# Antibody Fv replacements against a phage tail assembly protein

The target is a phage tail assembly protein from Pseudomonadota.

Target sequence: MSISIKKLSDDVFEVIVAKTSTTTHTVTVTDQSLTDLTDDNATKVQLLEFSFNFLLEREPNTSILSSFDINVISRYFSDYRDEVTRWCDES

Starting Fv, with heavy (HC) and light (LC) chains each numbered sequentially: VH: QITLKESGPTLVKPTQTLTLTCTFSGFSLSTDDVGVSWIRQPPGKALEWLASIVSDRRKSNNPSLKSRLTVTKDTSKNQVVLTMTNMDPVDTATYYCARRSELRGLRNSAVVWGQGTLVTVSS VL: DIQMTQSPSSLSTSVGDRVTITCRASQGVRKNFAWYQQKPGKAPKLLIYAASKLHSGVASRFSGSGSGTDFTFTISSLQPEDVATYFCQQRKGSLYTFGQGTKLEIK

However plausible they look, the structures and binding effects described here are all computed predictions, not measurements.

## Mutant 1: HC leucine 103 to lysine

Bearing lysine at HC 103, the binder is predicted to bind more strongly than the starting design, and it becomes the incumbent. Both the old and new CDR-H3 residues only graze target Gln46, so local contacts do not explain the gain. Elsewhere, LC Lys53 settles against target Ser91 and HC Arg104 leaves target Ala42.

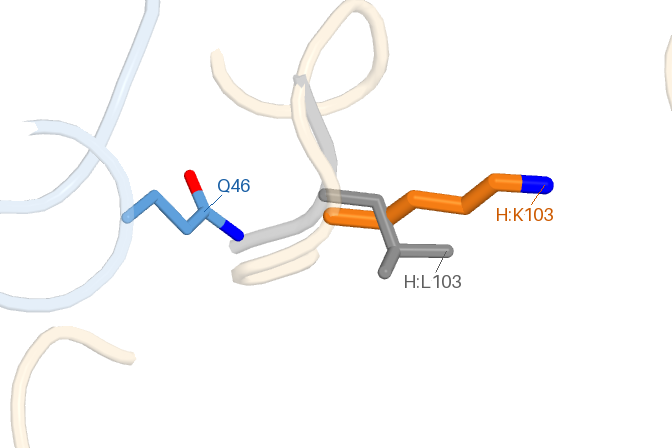
HC leucine 103 to lysine beside target Gln46, with the old side chain gray, the new one orange and the target blue. Throughout, dashed lines are the polar contacts of just the one model drawn; the text counts only contacts that most of the models share.

## Mutant 2: HC aspartate 33 to phenylalanine, arginine 58 to leucine, arginine 104 to phenylalanine; LC lysine 53 to proline

Predicted affinity after these replacements is sharply reduced. In the incumbent, HC Asp33 rests against target Thr43, HC Arg58 forms a salt bridge with target Asp40, HC Arg104 hydrogen-bonds to the target Trp87 backbone, and LC Lys53 meets target Ser91. With all four made nonpolar, the binder cannot be placed reliably.

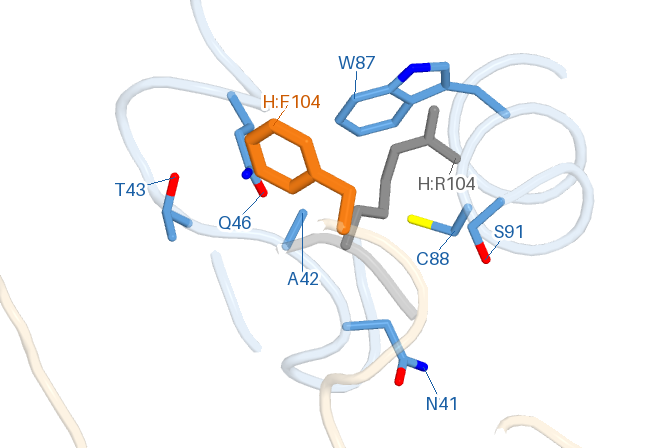
HC arginine 104 to phenylalanine, overlaid on the earlier pose near target Trp87 and Ser91.

## Mutant 3: HC arginine 58 to glutamine, lysine 103 to histidine, arginine 104 to isoleucine, arginine 107 to tryptophan

Computed scoring places this mutant far below the incumbent, with its binding geometry uncertain. The three arginines it removes bond to target Asp40 and Trp87. Shedding so much positive charge probably suits this acidic surface poorly.

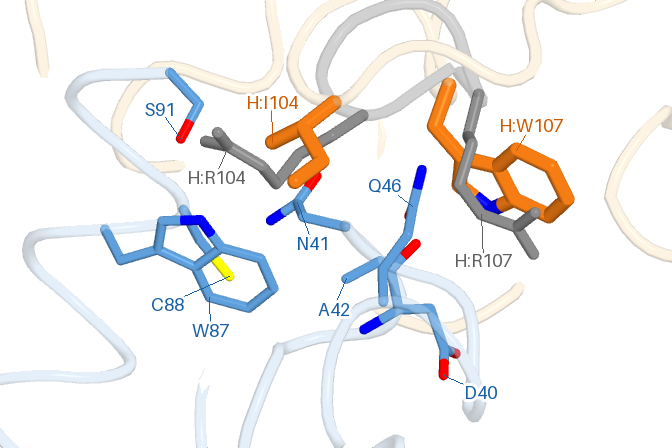
HC arginine 104 to isoleucine and arginine 107 to tryptophan, with target Asp40, Asn41 and Trp87.

## Mutant 4: HC glutamate 102 to leucine, glycine 105 to asparagine, arginine 107 to proline, asparagine 108 to glycine

These changes are made to CDR-H3, and the predicted outcome is a steep decline in binding. In the incumbent, HC Glu102, Arg107 and Asn108 hydrogen-bond to target Gln46, Asp40 and Asn41, respectively. No dependable complex emerges for the mutant. Adding proline and relocating a glycine may reshape the loop.

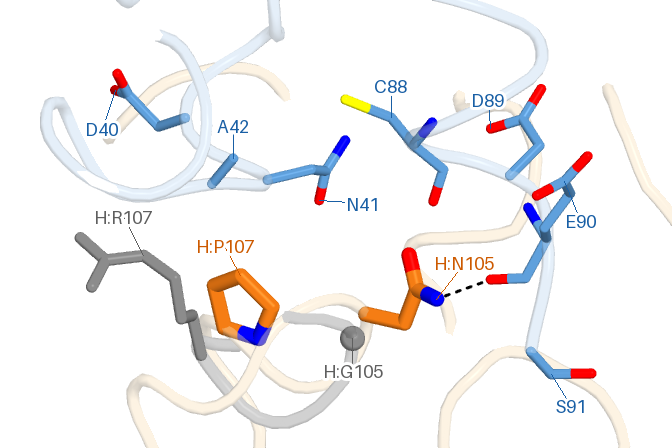
HC arginine 107 to proline and glycine 105 to asparagine, with target Asp40, Asn41 and Cys88.

## Mutant 5: HC glutamate 102 to leucine, leucine 106 to glutamate, asparagine 108 to glycine

Against the target, this mutant is predicted to perform about on par with the incumbent, which stays. Hydrogen bonds from HC 102 to target Gln46 and HC 108 to target Asn41 disappear, as does the salt bridge between LC Arg30 and target Asp39. HC Arg104 gains contacts with target Ala42 and Gln46, while HC Arg107 switches its hydrogen bond from target Asp40 to Cys88. Gains and losses seem to cancel.

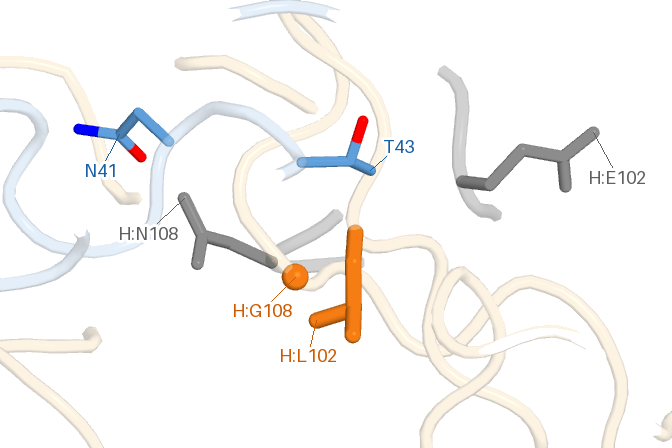
HC glutamate 102 to leucine and asparagine 108 to glycine, with target Asn41 and Thr43.

## Mutant 6: HC serine 30 to aspartate, glycine 105 to aspartate; LC leucine 95 to arginine

With these replacements, the binder is expected to bind less strongly than the incumbent. None of the new residues holds a lasting target contact. LC Gly93 gains a hydrogen bond to target Asp39, but HC Glu102 and Arg107 lose theirs to target Gln46 and Asp40, suggesting a disturbed CDR-H3.

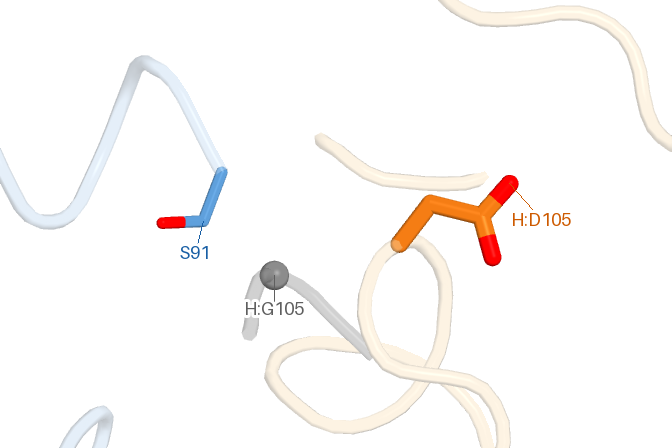
HC glycine 105 to aspartate near target Ser91, with the old binder overlaid on the new pose.

## Mutant 7: HC arginine 107 to proline

Modelled affinity after this single replacement is reduced, and the binding mode becomes uncertain. HC Arg107 hydrogen-bonds to the target Asp40 backbone and lies along target Asn41, Ala42 and Thr43. Proline has neither that reach nor a hydrogen-bond donor, and it constrains the loop, any of which could explain the loss.

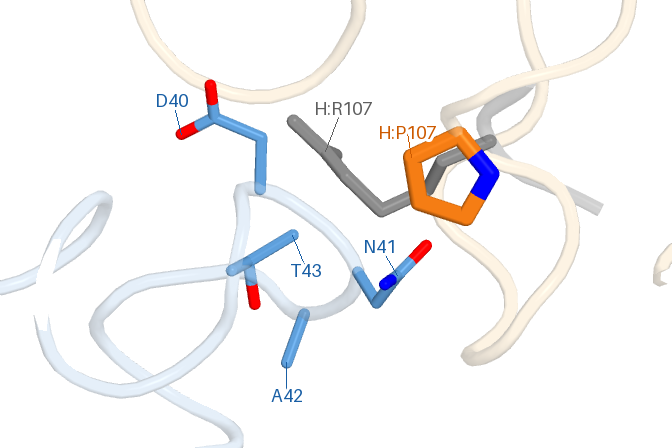
HC arginine 107 to proline, with target Asp40 through Thr43.

## Mutant 8: HC glycine 35 to glutamine, glutamate 102 to leucine, arginine 104 to valine, asparagine 108 to glycine

The prediction places this mutant above the incumbent, and all four replacements carry forward. HC Arg104 contacts target Trp87, whereas the valine nestles among target Ala42, Gln46, Trp87 and Ser91, its backbone bonding to Gln46. HC Leu102 pairs backbone to backbone with target Ala42, while HC Gln35 and Gly108 make no stable target contact.

HC Arg100 takes over from HC Arg107 in bonding to the target Asp40 backbone. At target Asp39, LC Gly93 gains a backbone hydrogen bond and LC Arg30 trades its salt bridge for packing. Mutant 5 shares the HC 102 and 108 replacements without a gain, so a compact valine in this partly nonpolar patch is a plausible contributor, though it is never tested alone.

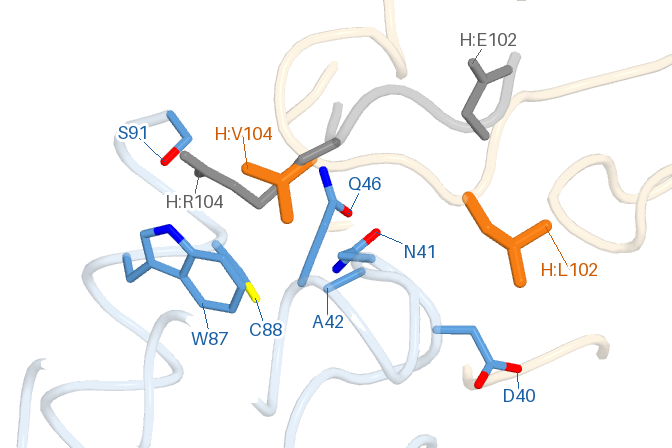
HC arginine 104 to valine and glutamate 102 to leucine, with target Ala42, Gln46, Trp87 and Ser91.

## Mutant 9: HC arginine 58 to tyrosine; LC asparagine 32 to histidine, arginine 91 to histidine

Both chains are changed, and the computed outcome is a large decline, with no trustworthy bound structure. The incumbent uses HC Arg58 for a salt bridge to target Asp40, and LC Asn32 and Arg91 for hydrogen bonds to target Asp39 and Asn41. Largely neutral rings probably cannot reproduce that network.

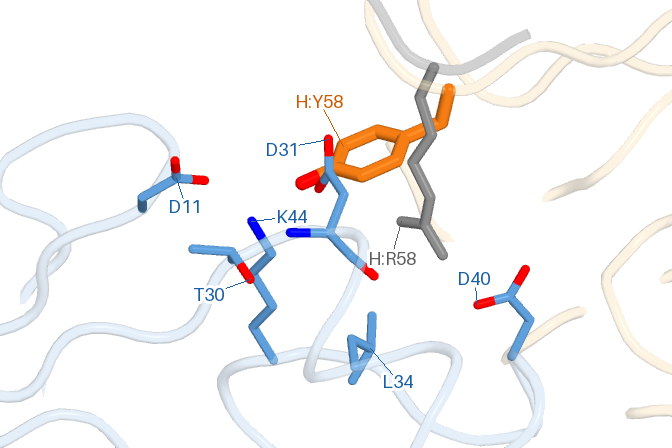
HC arginine 58 to tyrosine, overlaid on the earlier pose near target Asp31 and Asp40.

## Mutant 10: HC serine 109 to glycine

Against the target, the glycine mutant is predicted to perform worse than the incumbent. Neither residue steadily touches the target, so contacts offer no explanation. Glycine may make CDR-H3 too flexible.

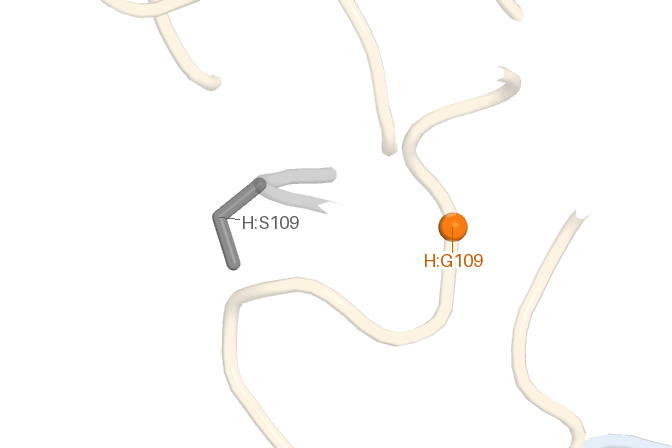
HC serine 109 to glycine, with the old binder overlaid on the new pose and no target residue close enough to draw.

## Mutant 11: HC aspartate 33 to threonine, lysine 103 to arginine; LC arginine 30 to tyrosine

Bearing these replacements, the binder is predicted to bind far less strongly, and its placement is unresolved. In the incumbent, HC Asp33 skims target Thr43, HC Lys103 leans on target Gln46, and LC Arg30 lies against target Asp39. Losing positive charge beside that aspartate is one possible cause.

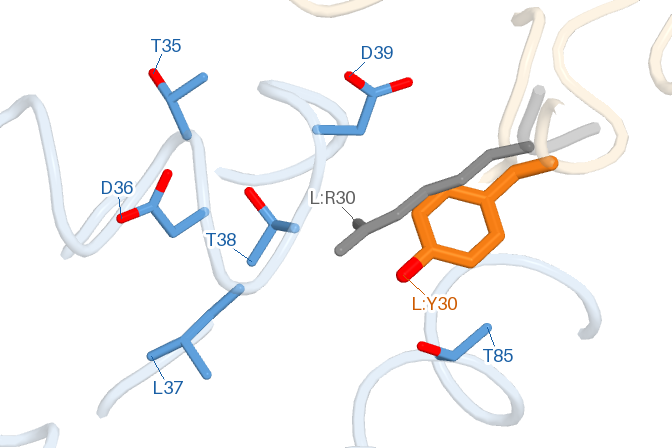
LC arginine 30 to tyrosine, with target Thr38, Asp39 and Thr85.

## Mutant 12: HC arginine 100 to glutamine, valine 104 to threonine; LC arginine 30 to tyrosine, serine 94 to leucine

Expected affinity after these replacements is greatly reduced, and no reliable complex is found. Two arginines contacting target Asp39 and Asp40 are removed, and leucine replaces a serine bordering that Asp40. Threonine keeps the shape of HC Val104 but would bring a hydroxyl near target Trp87. These effects cannot be separated.

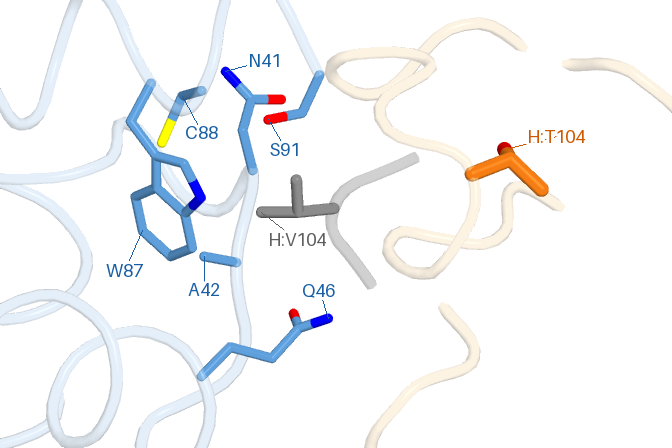
HC valine 104 to threonine, overlaid on the earlier pose near target Ala42, Gln46 and Trp87.

## Mutant 13: HC arginine 100 to serine; LC arginine 30 to lysine, serine 94 to histidine

Computed scoring puts this mutant far below the incumbent, without a clear binding mode. Lysine preserves the charge at LC 30, but serine is probably too short to keep the bond from HC 100 to the target Asp40 backbone. LC His94 might also crowd that aspartate.

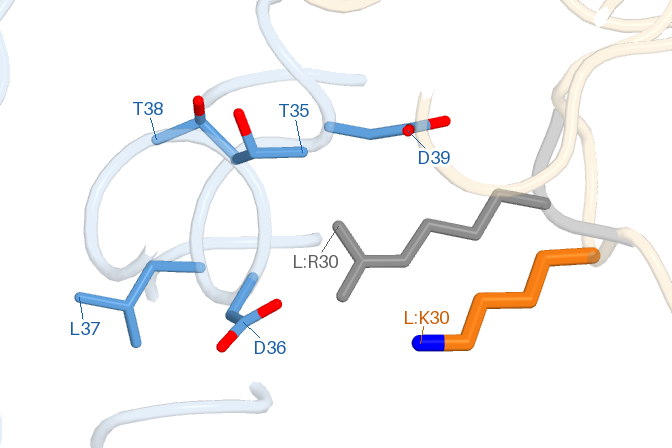
LC arginine 30 to lysine, overlaid on the earlier pose near target Thr38 and Asp39.

## Mutant 14: HC arginine 57 to tyrosine, arginine 100 to leucine, valine 104 to tyrosine

These changes are made to the HC, and predicted binding falls steeply, leaving the geometry in doubt. Tyrosine cannot form the salt bridges of HC Arg57 with target Asp10, Asp11 and Asp31, and leucine cannot supply the side-chain bond of HC Arg100 to target Asp40. HC Tyr104 may also overfill the valine's site.

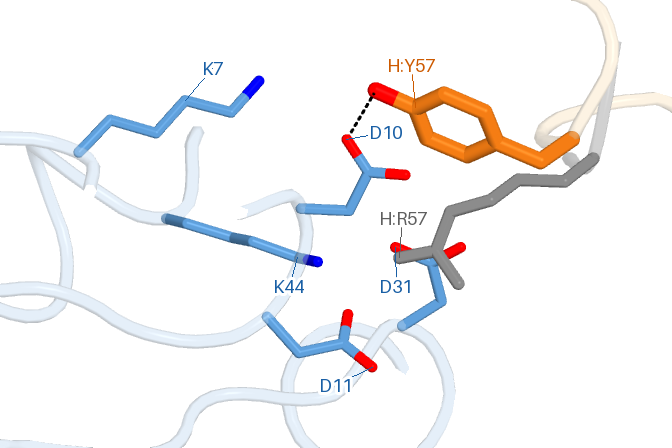
HC arginine 57 to tyrosine, with target Asp10, Asp11 and Asp31.

## Mutant 15: HC serine 30 to aspartate, leucine 106 to glutamate; LC lysine 31 to arginine

Against the target, this mutant is predicted to perform better than the incumbent, and all three replacements are kept. None of these positions consistently contacts the target before or after. The only new contact, HC Asp33 settling onto target Thr43, explains little. The HC replacements also appear separately in mutants 5 and 6 without a gain, so credit stays with the combination.

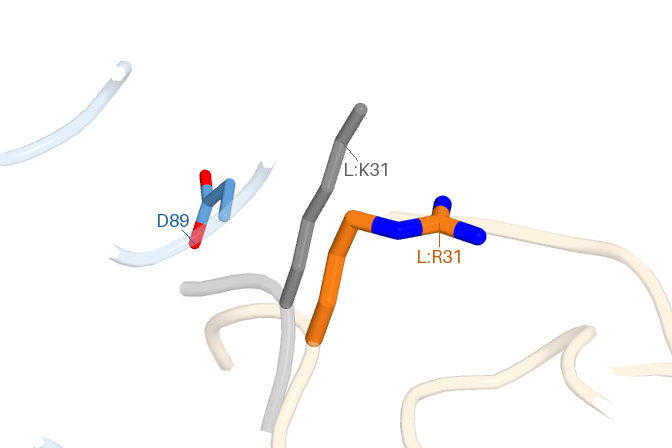
LC lysine 31 to arginine, with target Asp89.

## Mutant 16: HC arginine 57 to lysine, valine 104 to serine; LC arginine 30 to valine, lysine 53 to serine

Carrying these replacements, the binder is modelled as binding much less strongly than the new incumbent, and it shifts on the target. HC Lys57 loses the salt bridges to target Asp10 and Asp11 despite keeping the charge. HC Ser104 gives up the valine's packing and merely brushes target Gln46. LC Val30 and Ser53 let go of target Asp39 and Ser91, and HC Arg100 loses its bond to target Asp40.

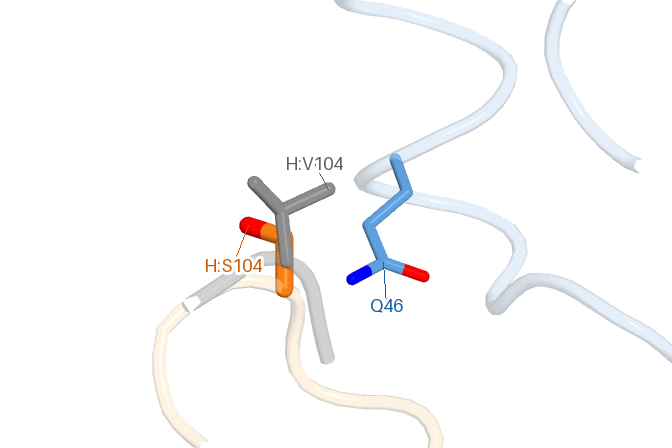
HC valine 104 to serine near target Gln46, with the old binder overlaid on the new pose.

## Mutant 17: HC arginine 107 to proline; LC valine 29 to isoleucine, glycine 93 to asparagine

The prediction ranks this mutant below the incumbent. HC Pro107 loses the hydrogen bond to the target Cys88 backbone, and LC 91 and 93 lose theirs to target Asp39. LC Ile29 stays off the target. New salt bridges from LC Arg30 and Lys92 to target Asp39 apparently fail to compensate. Mutant 7 makes the proline a likely contributor.

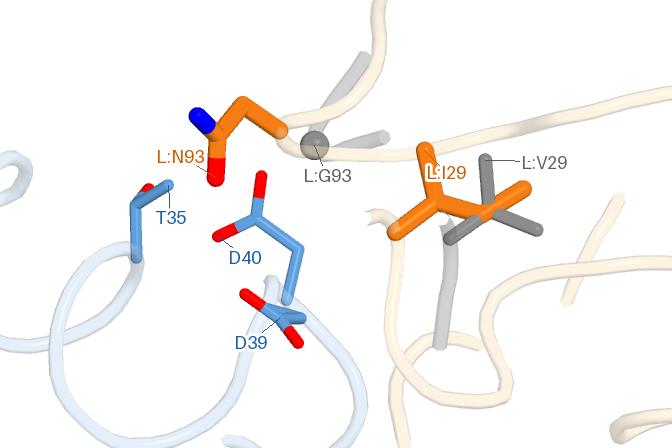
LC glycine 93 to asparagine and valine 29 to isoleucine, with target Thr35, Asp39 and Asp40.

## Mutant 18: HC arginine 57 to asparagine; LC asparagine 32 to aspartate, serine 94 to aspartate

Scoring of the modelled mutant places it below the incumbent. HC Asn57 loses the salt bridges to target Asp10 and Asp11, and LC Asp32 the hydrogen bonds to target Asp39 and Asn41. LC Asp94 gains a backbone hydrogen bond to target Asp40 but brings like charges together, while HC Arg58 loses its salt bridge there. Added negative charge probably suits this acidic loop poorly.

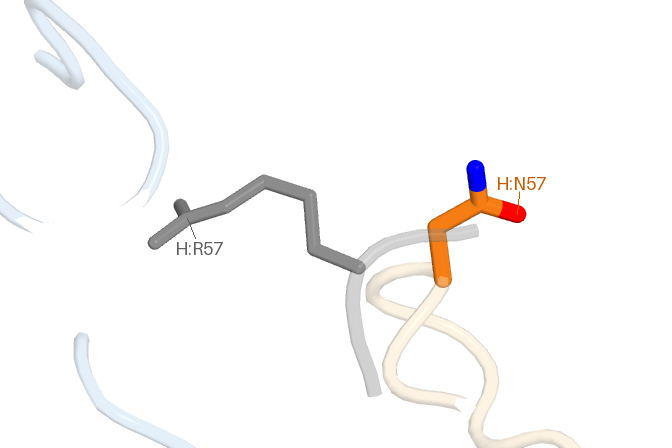
HC arginine 57 to asparagine, with the old binder overlaid on the new pose and no target residue close enough to draw.

## The resulting design and what the predictions favor

The best design is mutant 15, which also carries the replacements of mutants 1 and 8. It is predicted to bind far better than the start, with a confidently modelled interface.

Final sequence: VH: QITLKESGPTLVKPTQTLTLTCTFSGFSLDTDDVQVSWIRQPPGKALEWLASIVSDRRKSNNPSLKSRLTVTKDTSKNQVVLTMTNMDPVDTATYYCARRSLKVGERGSAVVWGQGTLVTVSS VL: DIQMTQSPSSLSTSVGDRVTITCRASQGVRRNFAWYQQKPGKAPKLLIYAASKLHSGVASRFSGSGSGTDFTFTISSLQPEDVATYFCQQRKGSLYTFGQGTKLEIK

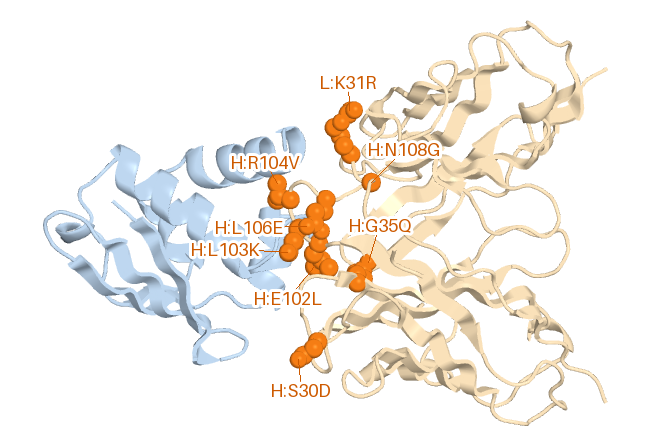
The whole final complex, with the target pale blue, the binder pale orange and side chains that differ from the start as orange spheres.

The predictions favor long, basic side chains and hydrogen-bond donors facing the target's acidic loops. HC Arg57 pairs with target Asp10 and Asp11, HC Arg58 and Arg100 hold target Asp40, and LC Arg30, Asn32, Arg91 and Gly93 surround target Asp39 and Asn41. The polarity reverses at target Lys7, which pairs with HC Asp32.

They also favor a compact, nonpolar residue at HC 104, among target Ala42, Gln46 and Trp87, supported by backbone pairing from HC Leu102. HC Arg107 and LC Lys53 reach the backbone of target Cys88 and Ser91.

Single replacements support lysine over leucine at HC 103, and argue against proline at HC 107 and glycine at HC 109. Less directly, the combined mutants argue against removing the arginines that face target aspartates, placing acids beside target Asp39 and Asp40, and putting aromatic or small polar side chains at HC 104.